How does a small helical protein hold on to a greasy patch that is bordered by charges? That is the problem posed by this site on dephospho-CoA kinase from a Candidatus Pacearchaeota archaeon. Its helices present aromatic and aliphatic side chains, with acidic and basic groups close by. A binder has to cover the nonpolar surface while leaving each charge either a partner or access to water.

The target sequence is: MFCKSKKKRNKNKKDKRGKGKMLQKLNFRPFVIGVIGTIASGKDSVSNYLVKRYGFKKIVMSNFLRAEARKRKIKPTRDNLRKLQAELRKNFGEDYLVNKAIEMIKTKDHMSMRNVVIDGLRTTVDVELVKKELEAKIILVDADPFVRFMRAKKRGRKGDSTTYEQFLHQEAIESATFNFHKTFKMADFKIDNSGSLEEMEKQVDKIMKEMRKKKEKEKVKKEKSKR

The starting design, an 83-residue minibinder, is: MNIEFWRELRKELLATKDPDAFFLRVFHEVIKEGDDDEVRNLILVLQRLLKEPEITPEKKQGVRFLIDAAQRLLKARARARGQ

Predicted starting complex, target first:
Amino acid sequence: MFCKSKKKRNKNKKDKRGKGKMLQKLNFRPFVIGVIGTIASGKDSVSNYLVKRYGFKKIVMSNFLRAEARKRKIKPTRDNLRKLQAELRKNFGEDYLVNKAIEMIKTKDHMSMRNVVIDGLRTTVDVELVKKELEAKIILVDADPFVRFMRAKKRGRKGDSTTYEQFLHQEAIESATFNFHKTFKMADFKIDNSGSLEEMEKQVDKIMKEMRKKKEKEKVKKEKSKR
Amino acid sequence: MNIEFWRELRKELLATKDPDAFFLRVFHEVIKEGDDDEVRNLILVLQRLLKEPEITPEKKQGVRFLIDAAQRLLKARARARGQ
Repeated sequence: MFCKSKKKRNKNKKDKRGKGKMLQKLNFRPFVIGVIGTIASGKDSVSNYLVKRYGFKKIVMSNFLRAEARKRKIKPTRDNLRKLQAELRKNFGEDYLVNKAIEMIKTKDHMSMRNVVIDGLRTTVDVELVKKELEAKIILVDADPFVRFMRAKKRGRKGDSTTYEQFLHQEAIESATFNFHKTFKMADFKIDNSGSLEEMEKQVDKIMKEMRKKKEKEKVKKEKSKR
Repeated sequence: MNIEFWRELRKELLATKDPDAFFLRVFHEVIKEGDDDEVRNLILVLQRLLKEPEITPEKKQGVRFLIDAAQRLLKARARARGQ
């Protein structure tokens, strides 16, 4: 069904002269959302809701790390993955894992037109690159520190502090280490996930409505201002 | 101190099979929603719960976490008012 026709259409699709402004006019870019947030804020709940309600494809940053471990026949224990991540960053740069995600998103078949949510962004470099390369919008997920403490305590307490004071202290150390002050300022939207699942979902729905309106206005502006 | 409130919290804390859910409920319903006097009164009630021999050490540890959270909230409110 697609053998010869596909080759002809692939040739036309790859014509660099036709790829410029005509392709931009005819192609609506799907949404790319990056999710960042404080420890135990429920970032996964936001990402999962985008998948479930809005059909987003979820890309998890740690899956690239796990895939690399698998290639090297390294058992994907927590300690081994931390060591591997440090090695990859040292040998290939701070942008190695995020560039894997960017590459996957850019090489996805253009006919799918899939909305994408990227889970596991951590650093300023991660956020800068996805905004620059993918025009991603960033959602900061946060919650009251006590709520986050109780969630972290419930999740099995791996490497977490044993008291509320210890939790806050470890969070302050991590915030300084990863420069969360700067990274979180780069967010386009903020969700307060201190309350119910329904309250979180309403905030996501509001963000999606706003993003759709903004994208529609940008399309109209581009069509008017340029050929 | 509200003794009836203390007795109700004590009863619920002793009976609960999910202490974390109980502490989160108190945080949301009293600490977040209460004024400074209400939060101070809660702290007194929680401090009295720490003296109860029937409450397990694990449940008492959660009470201490909640006291710490309430005290930090009051300090943050005072700082925001320039006190």

All structures and binding effects here are model predictions, and experiments might show otherwise.

The binder meets the target with helices 2 and 4. Helix 2 lies against target residues F146, V147 and M150 and forms salt bridges with D144 and K153, while helix 4 covers a stretch that includes F146, F149, Y164 and L168. Each mutant is compared with the parent sequence, meaning the best design so far, and all mutations are in the binder.

What does L24M do, given that this helix 2 leucine rests against target F146, V147 and M150? Predicted binding is essentially unchanged, and the parent sequence stays. The methionine reaches V147 and M150 but not F146, and binder K32 picks up a salt bridge with target D192. A flexible nonpolar chain of about leucine's size appears to be an adequate substitute.

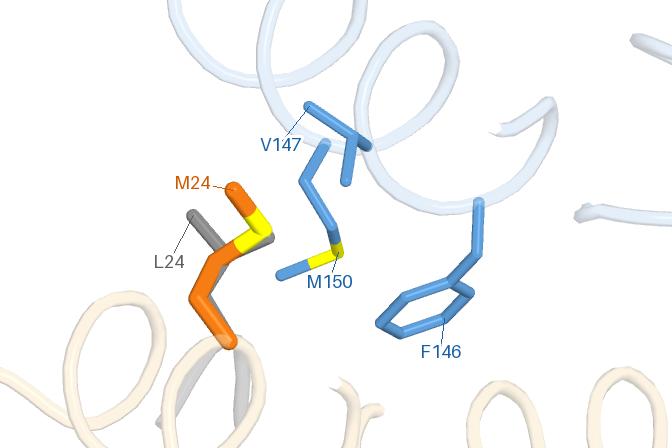
L24M is shown with the old side chain in gray, the new one in orange, and target F146, V147 and M150 in blue. Throughout, dashed lines are the polar contacts of just the one model drawn; the description keeps to bonds found in a majority of the models.

What about F5E, in helix 1, where the phenylalanine has no lasting contact with the target? This mutant is favored by the calculation, and F5E joins the parent sequence. The glutamate makes no lasting contact either, so the interface does not explain the gain. An effect on the binder's own fold or charge is possible.

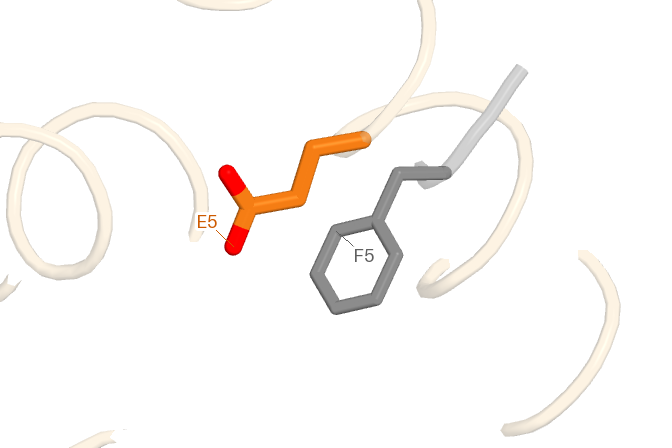
F5E is shown with no target residue near enough to draw.

Binder F27 lays its ring against target D144, F146 and V147, so what follows from F27V? Predicted binding is greatly reduced, and F27 is kept. The model cannot place this mutant on the target reliably, which leaves no new contacts to inspect. Valine is probably too short to span the surface that the ring covers, and its branched shape is also less suited to a helix.

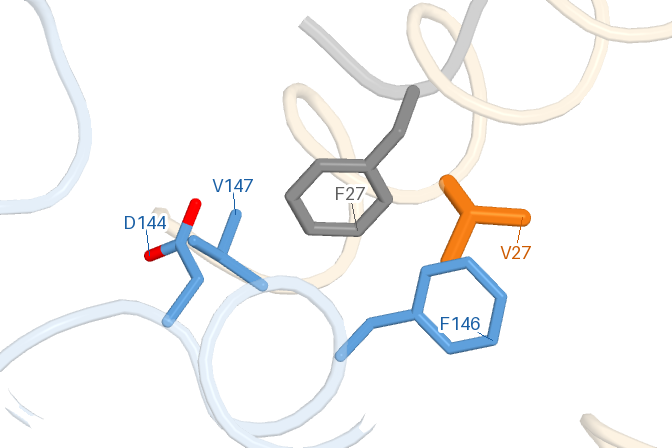
F27V is shown beside target D144, F146 and V147.

How does the charge reversal E8K fare, at a helix 1 position that does not consistently touch the target? The calculation shows no real preference, so the mutation is not carried forward. The lysine also stays out of the interface, although binder F23 gains contact with target M150. This position seems to accept either charge.

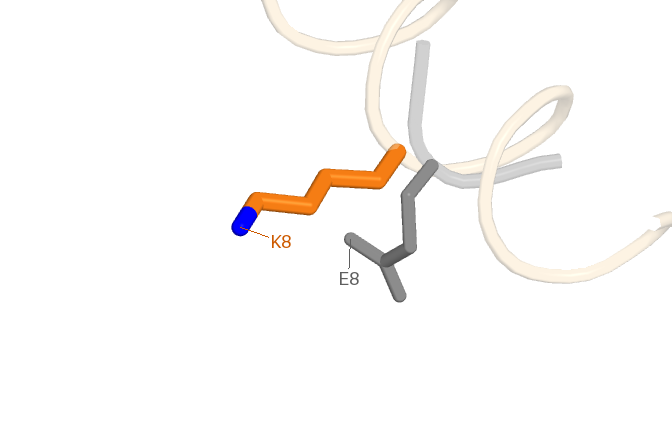
E8K is shown without target residues, since none lies close enough.

Binder D20 touches target M150 and forms a salt bridge with K153. What happens with D20Q? It is strongly disfavored by the calculation, and the aspartate stays. No dependable bound arrangement emerges. Glutamine both removes the negative charge and lengthens the side chain, and either change could upset the pairing with the target's lysine.

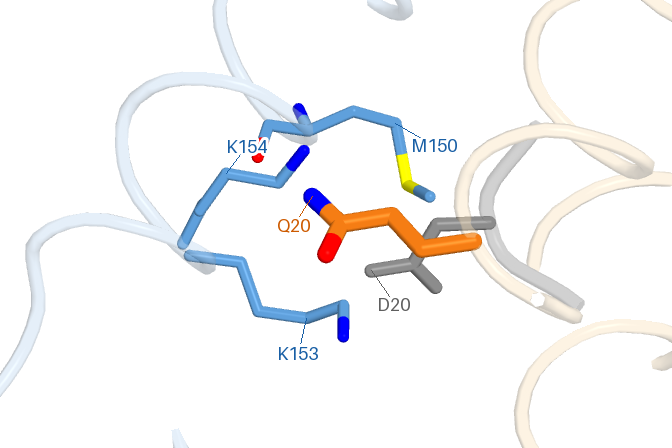
D20Q is laid onto the parent's pose, near target M150, K153 and K154.

Back at the leucine that meets target F146, V147 and M150, what is the effect of L24V? Predicted binding is reduced, and the parent sequence stands. Valine keeps V147 and M150 but misses F146. Binder F27 also loses target V147, and binder H28 loses its hydrogen bond to the backbone of target S194. In exchange, binder D18 pairs with target K154, and binder F23 touches F146 and M150. Methionine gives up F146 at no apparent cost, so the likelier trouble is that a shorter, branched side chain changes how helix 2 sits.

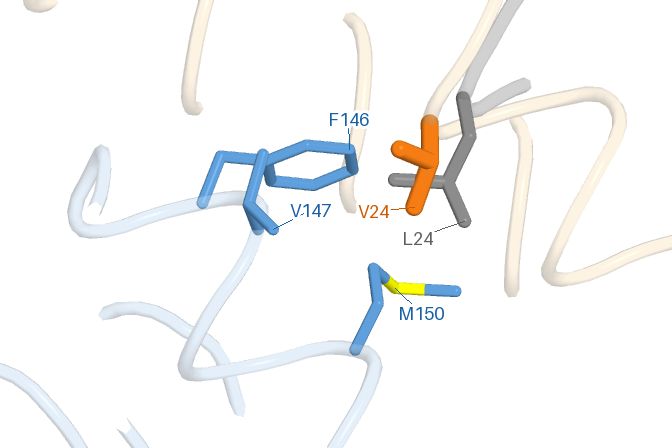
L24V is shown against target F146, V147 and M150.

What comes of K32R+L66I, where the lysine forms a salt bridge with target D144 and the leucine leans on target F146? The pair is disfavored by the calculation, and neither mutation is retained. Arginine keeps D144 and adds a salt bridge with target D192, and isoleucine still touches F146, but binder L24 loses its contact with that ring. A poorer fit around F146 may outweigh the added charge pair, though the two mutations cannot be judged separately.

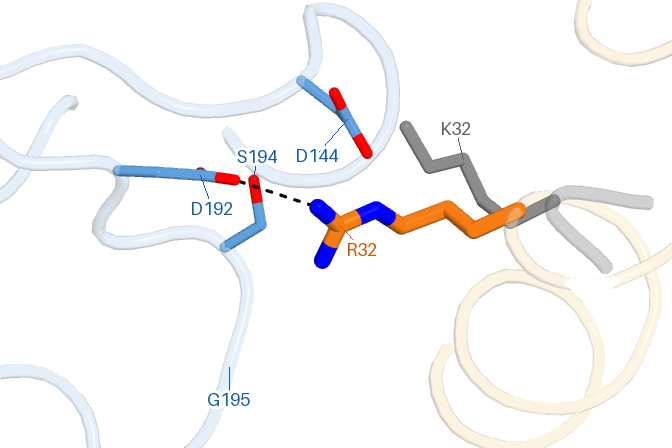
K32R is shown with target D144, D192, S194 and G195.

On helix 4, binder F65 contacts target F149, K153 and T163, and binder D68 lies against target Y164. How does F65Y+D68L compare? Predicted binding is greatly improved, and both mutations enter the parent sequence. Y65 touches F149, T163 and Y164, while L68 touches Y164 and E165. Binder A69 and R72 both lose contact with Y164.

Leucine plausibly offers the target's Y164 ring a better nonpolar partner than aspartate does, and it removes a negative charge near target E165. The tyrosine may contribute too, so the credit belongs to the pair.

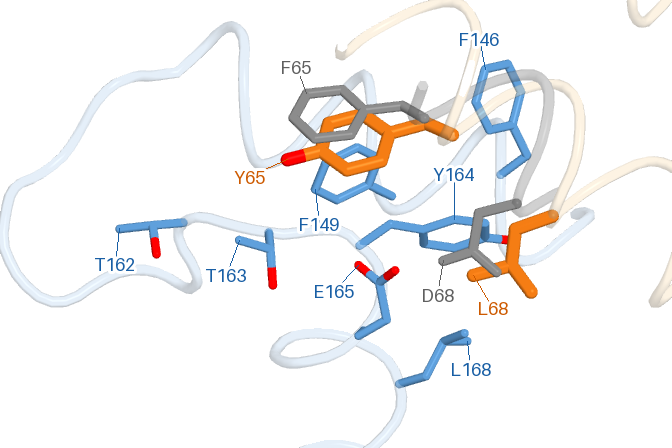
F65Y+D68L is shown among target residues including F149, T163, Y164 and E165.

What if L24G removes the side chain that lies against target F146, V147 and M150? The calculation strongly disfavors this mutant, and leucine remains. The binder's position on the target becomes uncertain. Glycine would leave the nonpolar patch uncovered and tends to loosen a helix, and both effects probably matter.

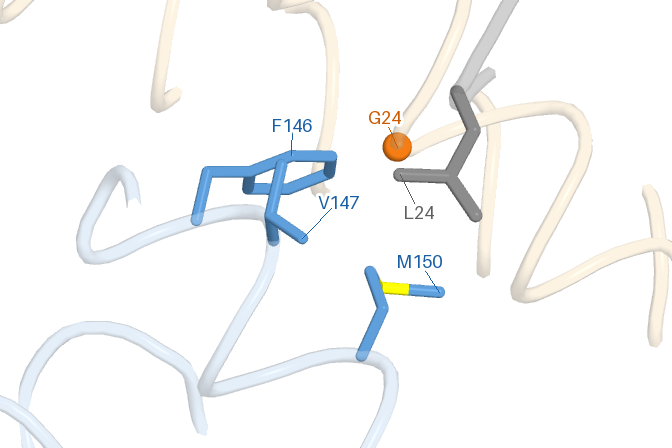
L24G is shown next to target F146, V147 and M150.

How does D20E behave, with one extra methylene in the acid that meets target M150 and K153? Predicted binding is sharply reduced, so D20 is retained. Glutamate still touches M150 and still forms the salt bridge with K153, so the contacts do not account for the loss. Taken with D20Q, the result suggests that aspartate's short reach matters and that charge alone is insufficient.

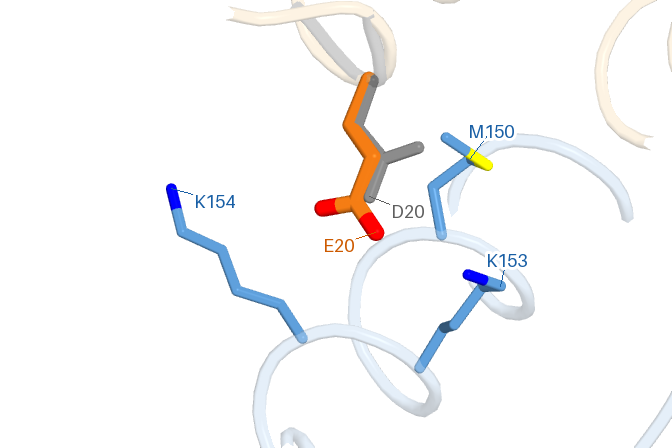
D20E is shown with target M150, K153 and K154.

Binder H28 touches target S194 and hydrogen-bonds to its backbone, while binder Y65 sits against target F149, T163 and Y164. Where does H28N+Y65L land? It is heavily disfavored by the calculation, and the parent sequence is kept. The model gives no trustworthy placement for it. Asparagine may fall short of the S194 loop, or leucine may fit poorly where the tyrosine sits, but this mutant cannot tell us which is responsible.

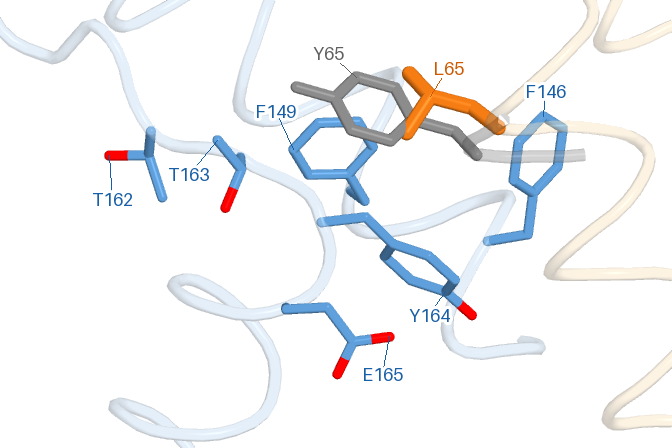
Y65L is shown near target residues including F149, T163 and Y164.

What does L24Y bring to the leucine's place on target F146, V147 and M150? Predicted binding is reduced by a wide margin, and the mutation is dropped. Of that patch, tyrosine keeps only V147. It hydrogen-bonds to the backbone of target S194, while binder H28 loses its own bond there and binder A69 regains target Y164. The long, rigid ring seems to point past the patch, trading nonpolar coverage for a hydrogen bond to a residue the binder already reaches.

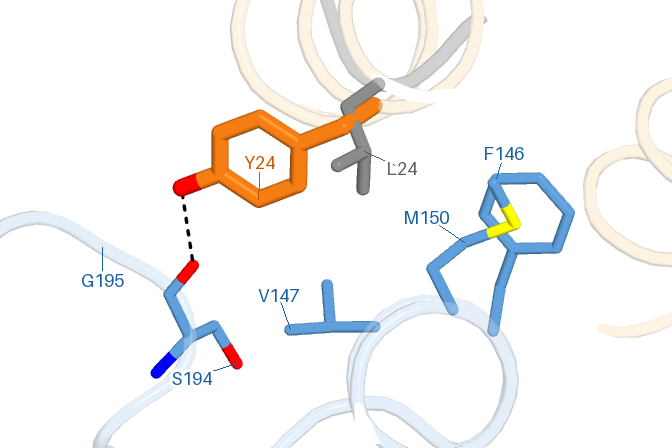
L24Y is shown with target F146, V147, M150, S194 and G195.

In the current parent sequence, binder R72 touches target L168. What is the result of R72Y? The mutant is disfavored by the calculation, and arginine stays. Tyrosine keeps L168 and adds target Y164, so the contacts offer no clear cause. Perhaps a flexible, charged side chain suits this edge of the site better than a rigid ring.

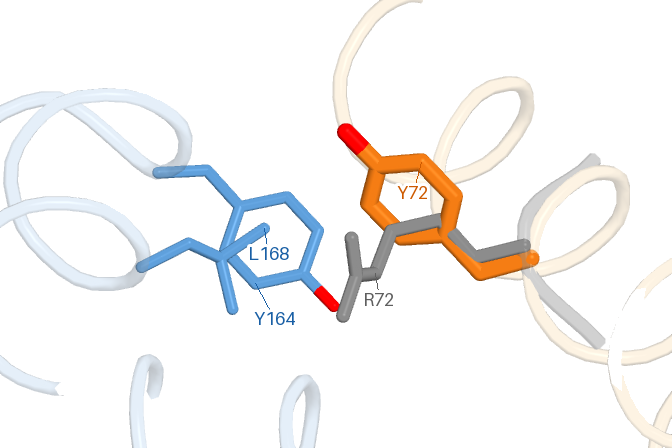
R72Y is shown beside target Y164 and L168.

And L66V, at the helix 4 leucine that rests on target F146? Predicted binding is greatly reduced, leaving L66 in place. Valine still touches F146 and binder A69 gains target Y164, but binder K32 loses its contact and salt bridge with target D144. The shorter side chain may shift the binder enough to break a charge pair on the other helix. The earlier mutant containing L66I is consistent with a preference for leucine, although it also carries K32R.

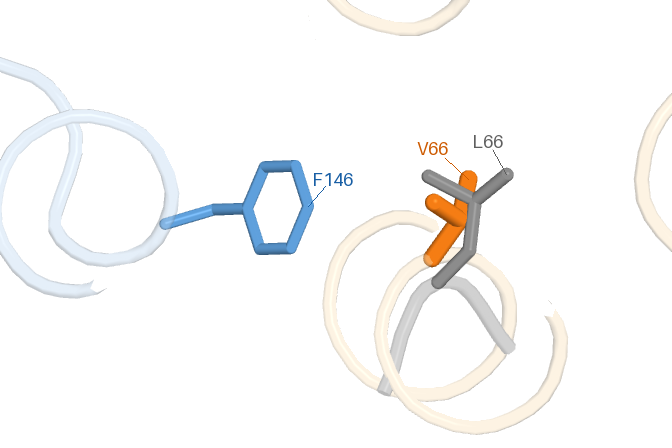
L66V is shown against target F146.

What happens when Y65D puts a small acid in place of the ring that touches target F149, T163 and Y164? Predicted binding is improved, and this mutant becomes the parent sequence. Aspartate keeps contact with F149 and Y164 and forms a hydrogen bond to the backbone of Y164. Elsewhere, binder D20 settles against target K153, binder F23 against M150 and binder Q61 against T163, while binder H28 lets go of target S194.

A short carboxylate is well suited to accept a hydrogen bond from an exposed backbone amide. That interaction probably repays the loss of the ring, though the other shifts may share in the gain.

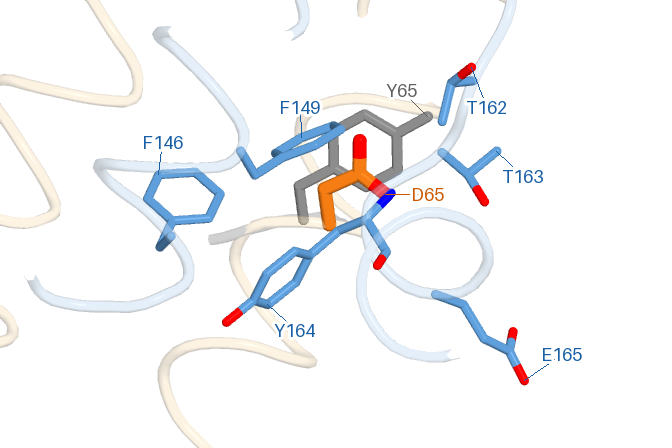
Y65D is shown among target residues including F149, T163 and Y164.

The best design of the series is: MNIEEWRELRKELLATKDPDAFFLRVFHEVIKEGDDDEVRNLILVLQRLLKEPEITPEKKQGVRDLILAAQRLLKARARARGQ

Relative to the start it carries F5E+F65D+D68L, with position 65 reached by way of tyrosine. Its predicted binding is greatly improved over the starting design, and its interface is modelled with confidence. In that model, binder D20 forms salt bridges with both K153 and R157 of the target, and binder A69 touches target F146 and Y164.

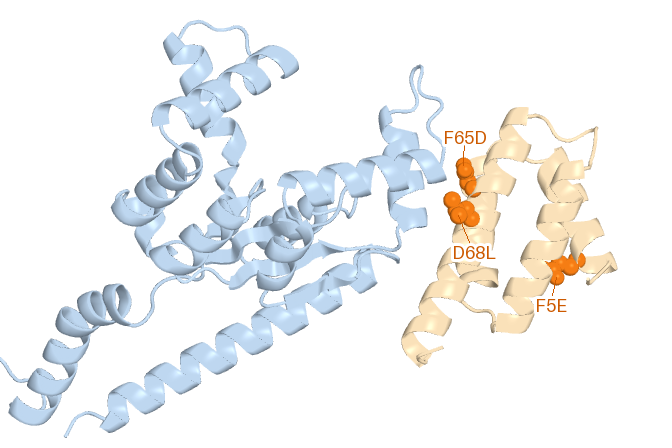
The whole final complex is shown with the target in pale blue, the binder in pale orange, and the side chains that differ from the start as orange spheres.

What, then, does this target want from a binder? The predictions favor a closely fitted nonpolar center over target F146, V147 and M150, made of phenylalanine at binder position 27, leucine or methionine at 24, and leucine at 66. On either side, they favor aspartate at 20 facing target K153 and R157, and the best design keeps lysine at 32 facing target D144. Around target Y164, they favor aspartate at binder position 65 to meet the backbone, along with leucine at 68, whose contribution is never tested alone. Away from the interface, glutamate is preferred to phenylalanine at 5.

The predictions argue against shrinking the side chains at 24, 27 or 66, placing tyrosine at 24 or 72, and lengthening the one at 20, even with its charge intact. An added contact or salt bridge does not by itself improve predicted binding here, so the side chains to choose are those whose length and shape match their part of the site.